The starting design was an antibody Fv set against a Sushi domain of human complement decay-accelerating factor, with both variable domains touching the target.

Target sequence: RSCEVPTRLNSASLKQPYITQNYFPVGTVVEYECRPGYRREPSLSPKLTCLQNLKWSTAVEFCKK

Starting design: VH: QITLKESGPTLVKPTQTLTLTCTFSGFSLDNIRIYGSWIRQPPGKALEWLASIRRSGKEDNNPSLKSRLTVTKDTSKNQVVLTMTNMDPVDTATYYCARQVFRKVQQLTIDIWGQGTLVTVSS VL: DIQMTQSPSSLSTSVGDRVTITCRASQDIFGDLAWYQQKPGKAPKLLIYAADNLQSGVASRFSGSGSGTDFTFTISSLQPEDVATYFCQQTFTDTPTFGQGTKLEIK

Predicted complex (target, then binder):
């Protein structure tokens, strides 16, 4: 059982190791990095987790100008 | 060999419902990195994206047509089906099915198009 | 909803000329743009993805550039077989949109 491809964020990009991954089992954690020109909001997580319902945890825009 | 083939009626009367089937060969729709999609093009005019459907069956629809569009899939037959209600002469277009794929840079692009089927809406 | 505006709407030029077509997005789409070629009577064909990546099997005279809102598609030396309509498409959202197209002809 696998989640779909990780959620696309507007101000952040999925890190390279996860971009080509074809299988995201429950419990998989993926990490994002801010796009050029954006900085991380320290209180917000740059990670998503594949949950039991095969949905990614709630994605927030953790990168601001 | 990878092929996408649209099938369904070529003539539909106003107010009727259009149902088109796309059959995919040479690869499987049971892949999280592949979406099936539908695009149309009125004669001599621009391309218009209609809808996409994921491995899970979740669809994304063109907001301007959302109330009229339904996309379903049958993974066992490797098929995607477009249903569009309340057809009007302005919906006359060539309808393409397509394969959208995720790239290494996490972009979703159409890498393979079907040859298209012209659907005419007329009395 | 992200609108894509192409310029020019049509273009007529000579074999061997450099062709430039532009595409402008109504908001920042970073590098999430594709270019397609559609020859008369045929289905479209992907030429460029991610703004500047050439699709496998596509001739090296085709290229793309840009980021943010302004994107450029270039044919370095126009060939007779390049007569077609060219479309950009933003791939940034789950509701991708096409530009209106640029019809390219040879004088």
């Amino acid at each position: 059982r696998s989640c779909e491809v990780p959620t696309r964020l507007n101000s952040a990009s999925l890190k390279q190791p996860y971009i080509t991954q074809n299988y995201f089992p429950v419990g998989t954690v993926v990490e994002y990095e801010c796009r050029p020109g954006y900085r991380r909001e320290p209180s917000l997580s740059p990670k998503l987790t594949c949950l039991q319902n095969l949905k990614w945890s709630t994605a927030v825009e953790f990168c601001k100008k | 060999q990878i092929t996408l083939k649209e099938s369904g009626p070529t003539l539909v009367k106003p107010t009727q419902t259009l149902t088109l089937t796309c059959t995919f060969s040479g690869f499987s729709l049971d892949n999280i990195r592949i979406y099936g999609s539908w695009i149309r093009q009125p004669p001599g005019k621009a391309l218009e994206w209609l809808a996409s459907i994921r491995r899970s069956g979740k669809e994304d629809n063109n907001p301007s047509l959302k109330s009229r569009l339904t996309v379903t899939k049958d993974t066992s037959k490797n098929q995607v089906v477009l249903t569009m209600t309340n057809m009007d002469p302005v919906d006359t277009a060539t309808y393409y099915c397509a394969r959208q794929v995720f790239r290494k840079v996490q972009q979703l692009t159409i890498d393979i198009w079907g040859q298209g089927t012209l659907v005419t809406v007329s009395s | 909803d992200i609108q894509m505006t192409q310029s020019p709407s049509s273009l007529s030029t000579s074999v061997g000329d450099r062709v430039t077509i532009t595409c402008r997005a109504s908001q920042d789409i970073f590098g999430d743009l594709a270019w397609y070629q559609q020859k008369p009577g045929k289905a479209p064909k992907l030429l460029i993805y991610a703004a500047d990546n050439l699709q496998s099997g596509v001739a090296s005279r085709f290229s793309g550039s840009g980021s943010g809102t302004d994107f450029t598609f270039t044919i370095s030396s126009l060939q007779p077989e390049d007569v077609a309509t060219y479309f950009c498409q933003q791939t940034f959202t789950d509701t991708p949109t096409f530009g209106q197209g640029t019809k390219l002809e040879i004088k």

The structures and outcomes described here are computed predictions, plausible but never checked by measurement. Numbering runs sequentially along each chain, not by an antibody scheme. Binder residues are marked VH or VL, and unmarked ones belong to the target.

VH Ile32 lay against the target's Glu4, Val5, Asn22 and Phe24, while VH Arg33 hydrogen-bonded to Asn22 and the Ile19 backbone. CDR-H3 reached across Val5, Leu14 and Thr20. VL Phe30 rested on Asn10, Arg35 and Tyr38, and VL Asp32 formed a salt bridge with Arg8. This design was the first reference, meaning the best so far, from which each mutant was made.

## Mutant 1

VH Ile32→Leu, Val105→Leu and Gln106→Asn came first. The isoleucine had covered the Val5 patch, the valine had grazed Ile19, and the glutamine had touched Leu14 and hydrogen-bonded to Pro6 and Arg8. The predicted consequence was weaker binding. VH Leu32 lost Val5, VH Leu105 met Ser13, and VH Asn106 merely leaned on Arg8. The missing hydrogen bonds may have been the cost.

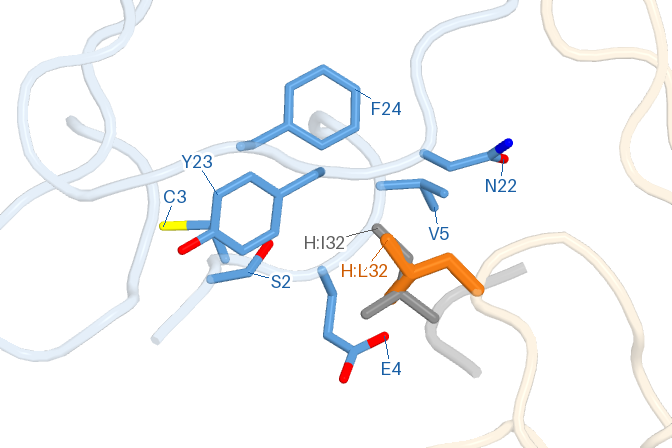
VH Ile32→Leu near target Val5 and Phe24, with the old side chain gray, the new one orange and target residues blue. These views use one predicted model apiece and draw its polar contacts as dashes; the text follows the consensus of the predictions, so the two can differ.

## Mutant 2

VH Lys104→Asn and VL Phe92→Leu replaced side chains lying on Thr20 and Asn10, respectively. This variant was expected to bind more tightly, and it became the reference. VH Asn104 touched Ile19, and VL Leu92 left Asn10 but kept its backbone bond to Arg8. The unchanged VH Val105 settled among Val5, Pro6, Leu14, Ile19 and Phe24, bonding backbone to backbone with Ile19. Burial in this hydrophobic pocket plausibly explained the gain, though neither substitution was tested alone.

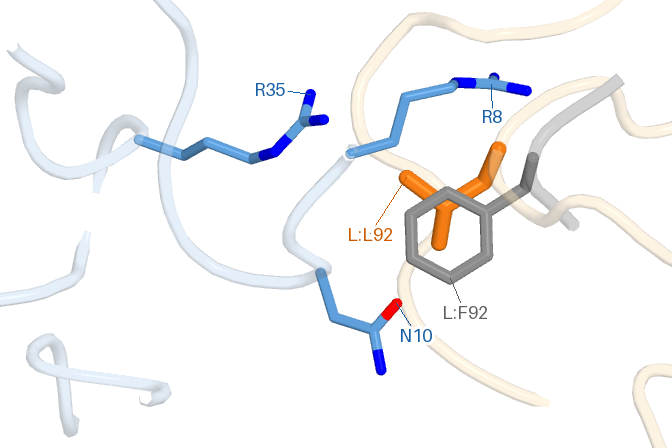
VL Phe92→Leu beside target Arg8, Asn10 and Arg35.

## Mutant 3

VH Ile32→Leu and Val105→Leu, both at contacts with Val5 and Phe24, joined VH Thr109→Val, which had no stable partner. The trio probably made no difference to binding, and the reference stood. VH Leu32 lost Val5, while VH Leu105 kept Val5, Leu14 and Ile19 without the backbone bond. New contacts elsewhere may have compensated.

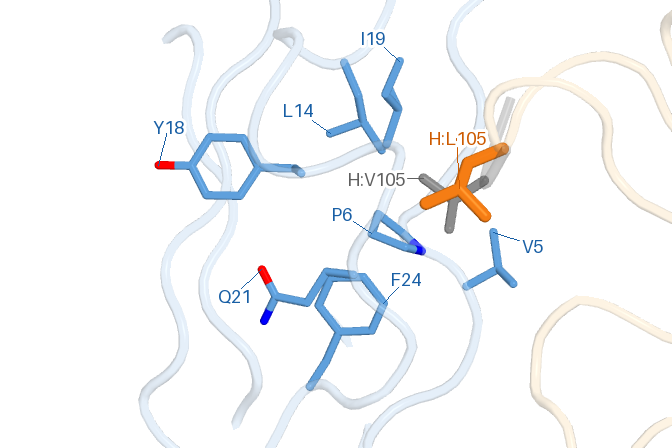
VH Val105→Leu among target Val5, Leu14, Ile19 and Phe24.

## Mutant 4

Next came VH Asn104→Val and Val105→Ser, at Ile19 and the pocket, with VL Leu92→Tyr, whose backbone had held Arg8. Predicted affinity worsened. VH Val104 touched Thr20 and VL Tyr92 hydrogen-bonded to Asn10, but VH Ser105 made no lasting contact. A small polar side chain was probably a poor match for the greasy pocket.

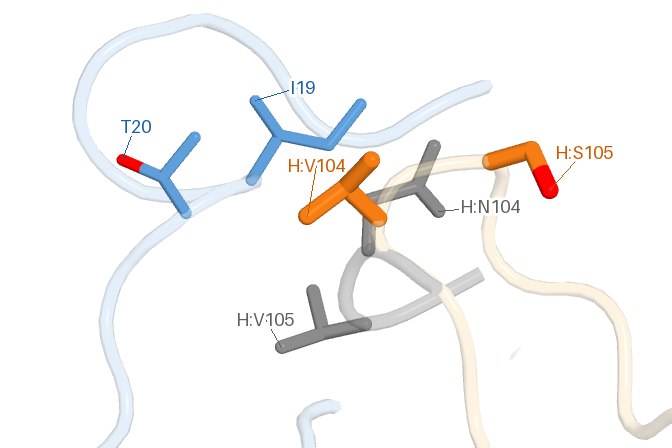
VH Val105→Ser and Asn104→Val near target Ile19 and Thr20, with the old binder overlaid on the new pose.

## Mutant 5

VH Ile32→Ala, Val105→Arg and Gln106→Asn changed residues that together covered Val5, Leu14, Ile19 and Phe24. Compared with the reference, the mutant showed a loss of computed affinity. VH Ala32 and Asn106 found new hydrogen bonds, but the alanine let go of Val5 and Phe24, and VH Arg105 left the pocket for Ser13. Polar gains apparently could not replace hydrophobic packing.

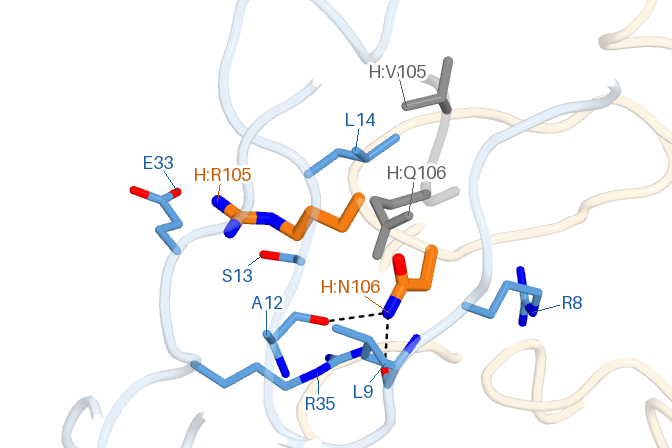
VH Val105→Arg and Gln106→Asn near target Arg8, Ser13 and Leu14, with the old binder overlaid on the new pose.

## Mutant 6

VH Ile32→Ala, at Glu4, Val5 and Phe24, accompanied VH Asn104→Lys, at Ile19, and VL Thr93→Asp, at the fringe of Arg8 and Asn10. Given these changes, binding was expected to fall short of the reference. The pose shifted: VH Ala32 lost Glu4 and Val5, VH Lys104 stayed on Ile19, and VL Asp93 found no steady partner. Alanine may have been too small for its patch.

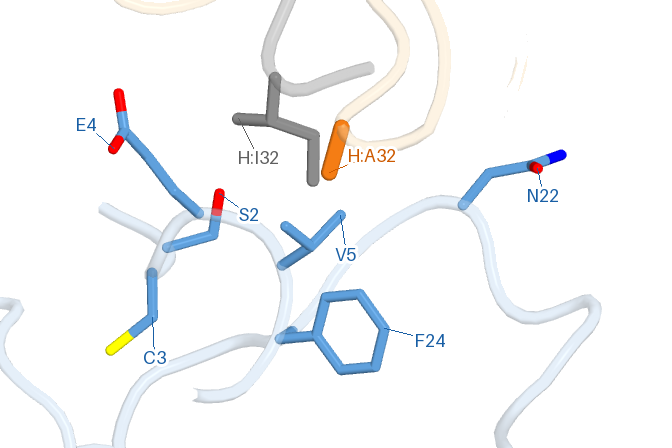
VH Ile32→Ala beside target Glu4, Val5 and Phe24.

## Mutant 7

VH Arg33→Asn, VH Ser56→His and VL Asp94→Tyr altered polar contacts. The arginine had hydrogen-bonded to Ile19, Thr20 and Asn22, the serine's backbone to Glu4, and the aspartate had formed a salt bridge with Arg8. The modelled result was far weaker binding. The antibody could not be placed reliably, so blaming the loss of those interactions remained a guess.

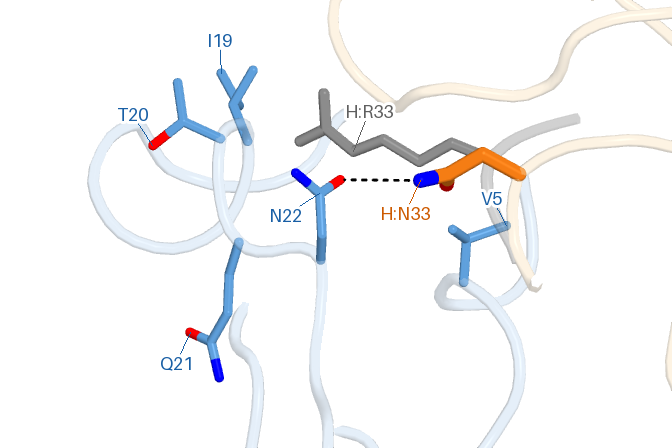
VH Arg33→Asn with target Ile19, Thr20 and Asn22.

## Mutant 8

VH Val105→Leu, in the pocket, was combined with VH Arg103→Tyr and Gln107→Glu, at positions without lasting contacts. The variant was predicted to bind as well as the reference and was not kept. VH Leu105 retained most pocket contacts, VH Tyr103 stayed free and VH Glu107 brushed Arg8. Leucine seemed an adequate substitute for valine.

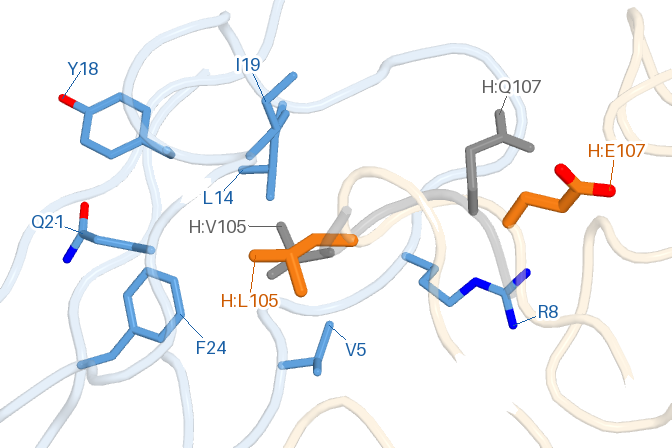
VH Val105→Leu and Gln107→Glu with target Arg8, Leu14 and Ile19.

## Mutant 9

VH Asn104→Lys and Val105→Arg changed the contacts with Ile19 and the pocket, alongside VL Thr93→Asp, where threonine had skimmed Arg8 and Asn10. Together they probably impaired binding slightly. VH Arg105 ended up outside the pocket, near the like-charged Arg35, and VH Lys104 hardly reached Ile19. A new bond from the VL Asp93 backbone to Arg8 may have softened the loss.

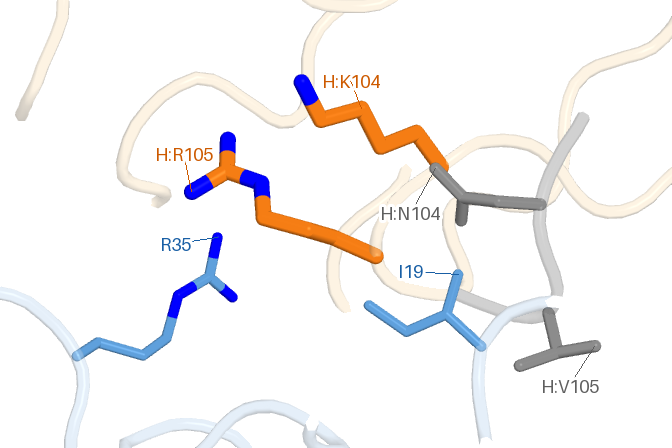
VH Val105→Arg and Asn104→Lys near target Ile19 and Arg35, with the old binder overlaid on the new pose.

## Mutant 10

VH Ile32→Leu and Val105→Leu were tried by themselves, replacing residues that shared Val5 and Phe24. Predicted affinity was maintained, and the reference stayed. VH Leu32 traded Glu4 for Asn22, and VH Leu105 occupied the pocket without the Ile19 backbone bond. Similar side chains apparently did similar work.

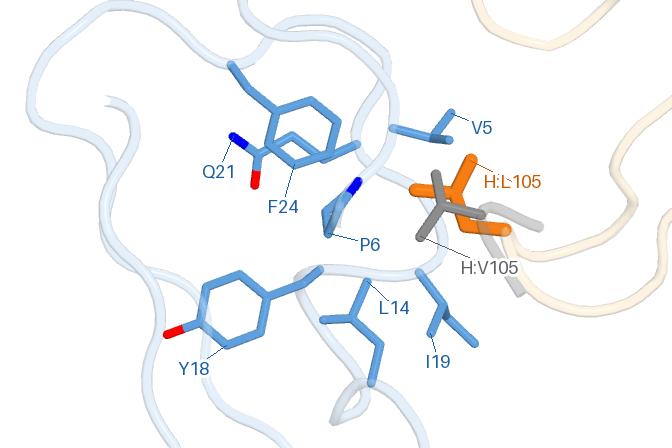
VH Val105→Leu with target Val5, Pro6, Leu14 and Phe24.

## Mutant 11

VH Ile32→Gln, Arg33→Ser and Asn104→Phe replaced, respectively, packing on Val5 and Phe24, hydrogen bonds around Thr20, and a contact with Ile19. Relative to the reference, computed affinity fell sharply. No dependable pose emerged, though removing both the hydrophobic side chain and the arginine from CDR-H1 was a plausible cause.

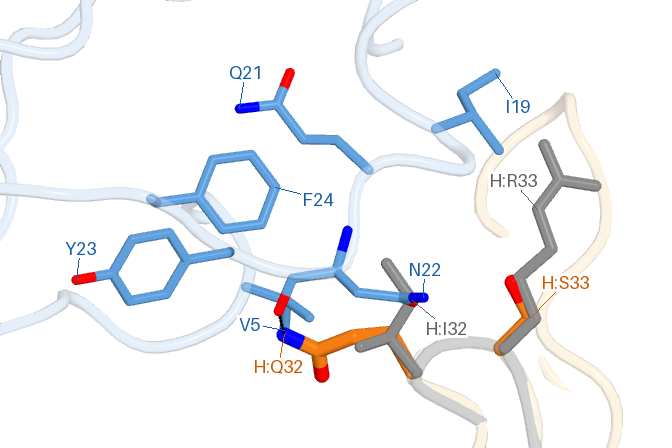
VH Ile32→Gln and Arg33→Ser near target Val5, Asn22 and Phe24, with the old binder overlaid on the new pose.

## Mutant 12

VH Ile32→Leu, Val105→Leu and Gln106→Asn returned, with the old residues now on the Val5 patch, in the pocket and against Leu14. This variant was expected to far surpass the reference in binding, and it took its place. VH Leu32 touched Glu4, Asn22 and Phe24, and VH Leu105 filled the pocket with the Ile19 backbone bond intact. VH Asn106 lay on Ser13 and Leu14, hydrogen-bonding to the latter's backbone.

Only the asparagine separated this from mutant 10, suggesting that its shorter amide suited the strand at Leu14. Yet the same trio had lowered predicted affinity in mutant 1. The benefit apparently depended on the substitutions from mutant 2, perhaps because they had seated CDR-H3.

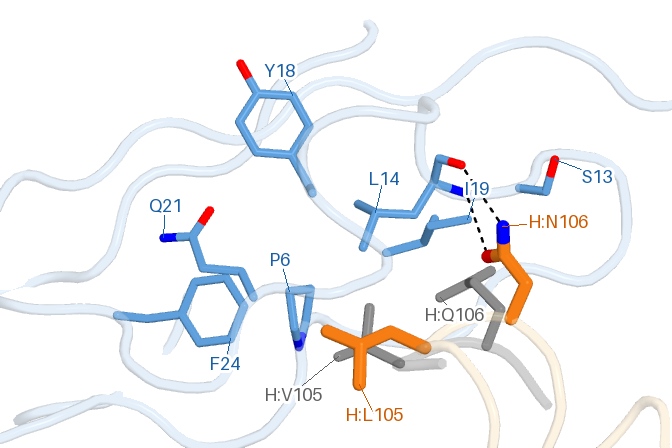
VH Val105→Leu and Gln106→Asn with target Ser13, Leu14 and Ile19.

## Mutant 13

VL Leu92→Gln and Thr93→Trp changed a residue whose backbone held Arg8 and a neighbor that grazed Arg8 and Asn10. The predicted effect was weaker binding. VL Gln92 bonded to Asn10 and VL Trp93 to Arg8, but VL positions 91 and 92 lost their backbone bonds to Arg8. The original grip may have fitted that arginine better.

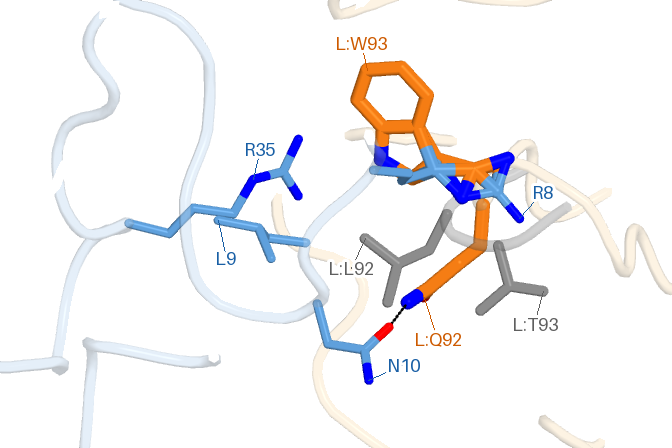
VL Leu92→Gln and Thr93→Trp beside target Arg8 and Asn10.

## Mutant 14

VH Asn31→Thr, VH Gln100→Glu and VL Asp52→Thr involved no regular target contacts. The variant was expected to bind about as well as the reference, which was retained. The new residues also stayed clear of the target, probably explaining the indifference.

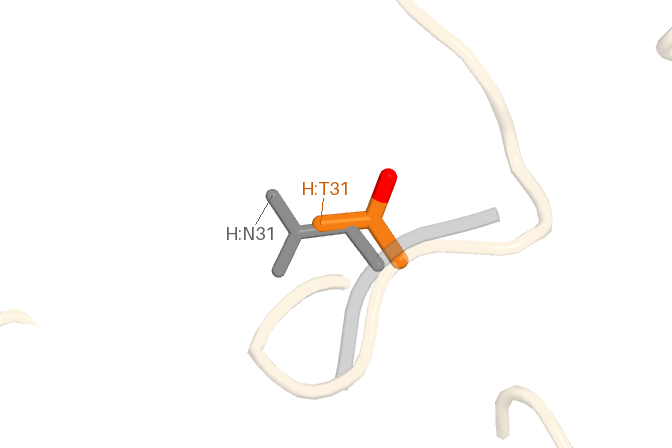
VH Asn31→Thr, with no target residue near enough to draw.

## Mutant 15

VH Arg33→Tyr, VH Leu105→Tyr and VL Asp28→Leu replaced the hydrogen-bond donor to Ile19, Thr20 and Asn22, the pocket residue, and a faint contact with Tyr38. They probably impaired binding severely. VH Tyr33 bonded to the Gln21 backbone instead, VH Tyr105 reached Gln16 and kept only Ile19 from the pocket, and VL Leu28 rested on Tyr38. Bulky rings likely suited neither VH site, and VH Asn106 also lost its Leu14 bond.

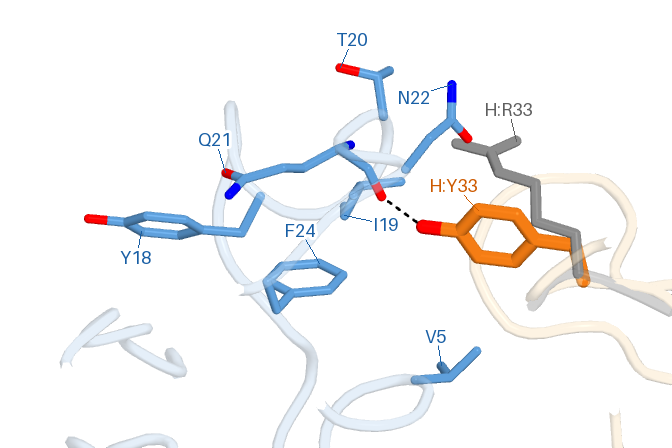
VH Arg33→Tyr near target Thr20, Gln21 and Asn22.

## Mutant 16

VH Leu32→Ala, Arg33→Ile and Asn104→Lys changed residues that together held Glu4, Ile19, Thr20, Asn22 and Phe24. Against the reference, the mutant showed a large loss of predicted affinity. VH Ala32 retained only Glu4, VH Ile33 lay on Val5 and Asn22, and VH Lys104 scarcely met Ile19. Isoleucine's side chain cannot donate hydrogen bonds, which probably compounded the lost packing.

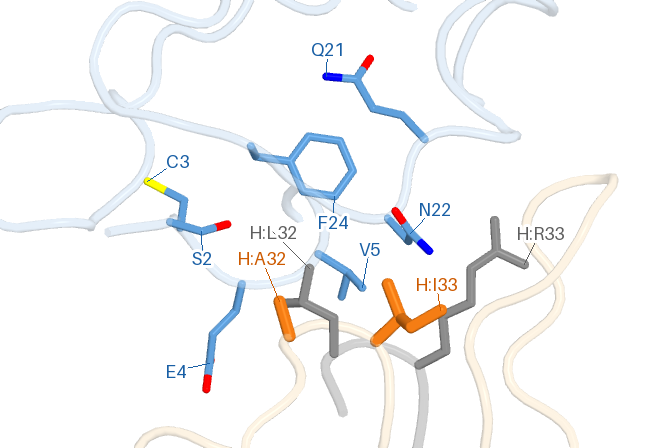
VH Leu32→Ala and Arg33→Ile beside target Glu4, Val5 and Asn22.

## Mutant 17

VH Gln100→Glu, VH Val101→Phe and VL Gln55→Glu fell at positions with no persistent target contact. With them, the variant was expected to edge past the reference in binding, and all were carried forward. None of the new residues engaged the target, so the contacts did not explain the slight gain.

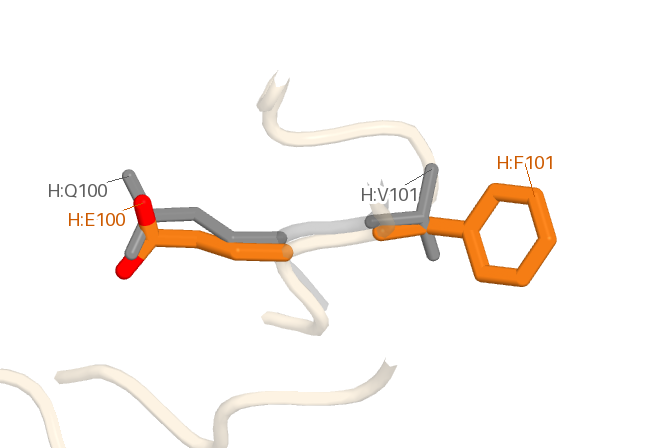
VH Gln100→Glu and Val101→Phe, with no target residue near enough to draw.

## Mutant 18

VH Phe102→Tyr, on Val5, came with VH Leu108→Asp and VL Thr91→Asp, where leucine had brushed Arg8 and threonine's backbone had bonded to it. Predicted affinity worsened greatly. VH Tyr102 and VL Asp91 preserved the old contacts, while VH Asp108 gained a salt bridge to Arg8 and VL Asp94 lost its own. Crowding acids around one arginine may have been costly, although the contacts hardly explained so large a drop.

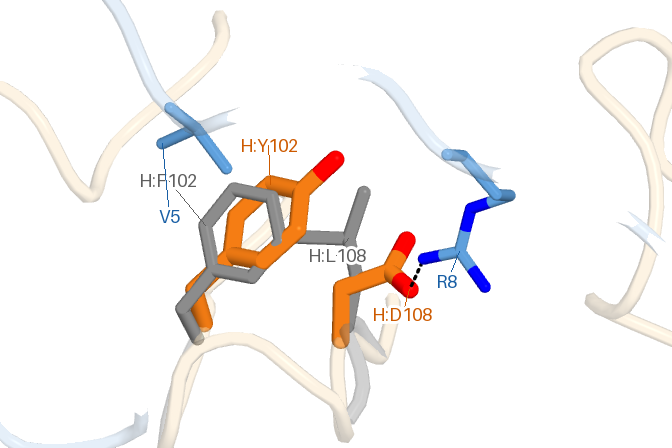
VH Phe102→Tyr and Leu108→Asp with target Val5 and Arg8.

## Mutant 19

VH Arg33→Ile and Asn106→Gln replaced residues hydrogen-bonded to Thr20 and Asn22 and to Leu14, respectively, while VH Gln107→Glu changed a free position. The computed consequence was much weaker binding. VH Ile33 only skimmed Val5 and Asn22, VH Gln106 bonded through its backbone to Arg8, and VH Glu107 stayed free. VH Leu105 also lost its Ile19 bond, so a looser hold on the target's backbone was the likely cause.

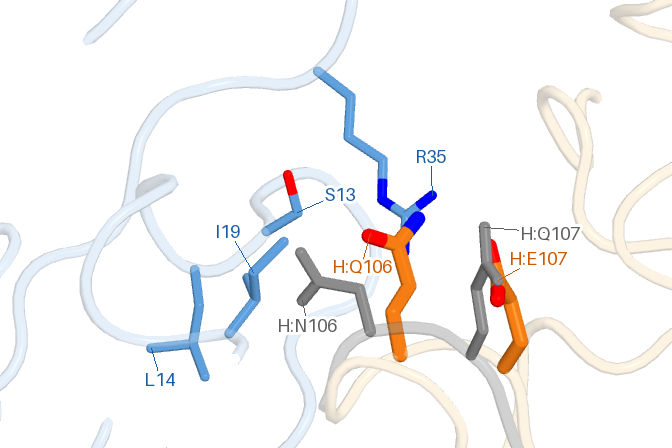
VH Asn106→Gln and Gln107→Glu near target Ser13, Leu14 and Arg35.

## The final design and what the target favors

The best design was mutant 17, with a confidently modelled interface and far better predicted binding than the start. It carried VH Ile32→Leu, Gln100→Glu, Val101→Phe, Lys104→Asn, Val105→Leu and Gln106→Asn, plus VL Gln55→Glu and Phe92→Leu.

Final design: VH: QITLKESGPTLVKPTQTLTLTCTFSGFSLDNLRIYGSWIRQPPGKALEWLASIRRSGKEDNNPSLKSRLTVTKDTSKNQVVLTMTNMDPVDTATYYCAREFFRNLNQLTIDIWGQGTLVTVSS VL: DIQMTQSPSSLSTSVGDRVTITCRASQDIFGDLAWYQQKPGKAPKLLIYAADNLESGVASRFSGSGSGTDFTFTISSLQPEDVATYFCQQTLTDTPTFGQGTKLEIK

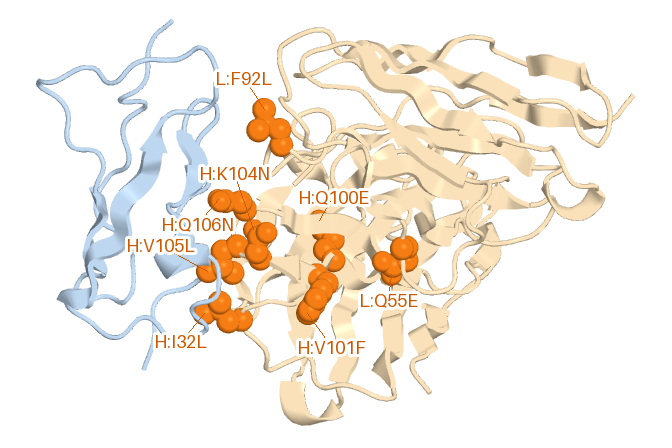
The final complex, with the target pale blue, the binder pale orange and side chains that differ from the start as orange spheres.

The predictions favor aliphatic packing surrounded by hydrogen bonds to the target's backbone. They prefer leucine or valine at VH 105, seated among Val5, Leu14, Ile19 and Phe24, and leucine or isoleucine at VH 32, over Glu4 and Phe24. Asparagine at VH 106 can bond to the Leu14 backbone, but it helped only alongside VH Leu32, Asn104 and Leu105 and VL Leu92. Arginine is favored at VH 33, facing Thr20 and Asn22: every mutant lacking it was predicted to bind far worse, although each carried other changes too.

In VL, the favored arrangement holds Arg8 with the backbones of VL Thr91 and Leu92 and the charge of VL Asp94. VL Phe30 covers Arg35 and Tyr38, and VL Asp32 pairs with Arg35.

With the caution that substitutions came in groups, the predictions argue against alanine or glutamine at VH 32, against serine, arginine or tyrosine at VH 105, and against disturbing the grip on Arg8 or crowding it with acids at VH 108 and VL 91.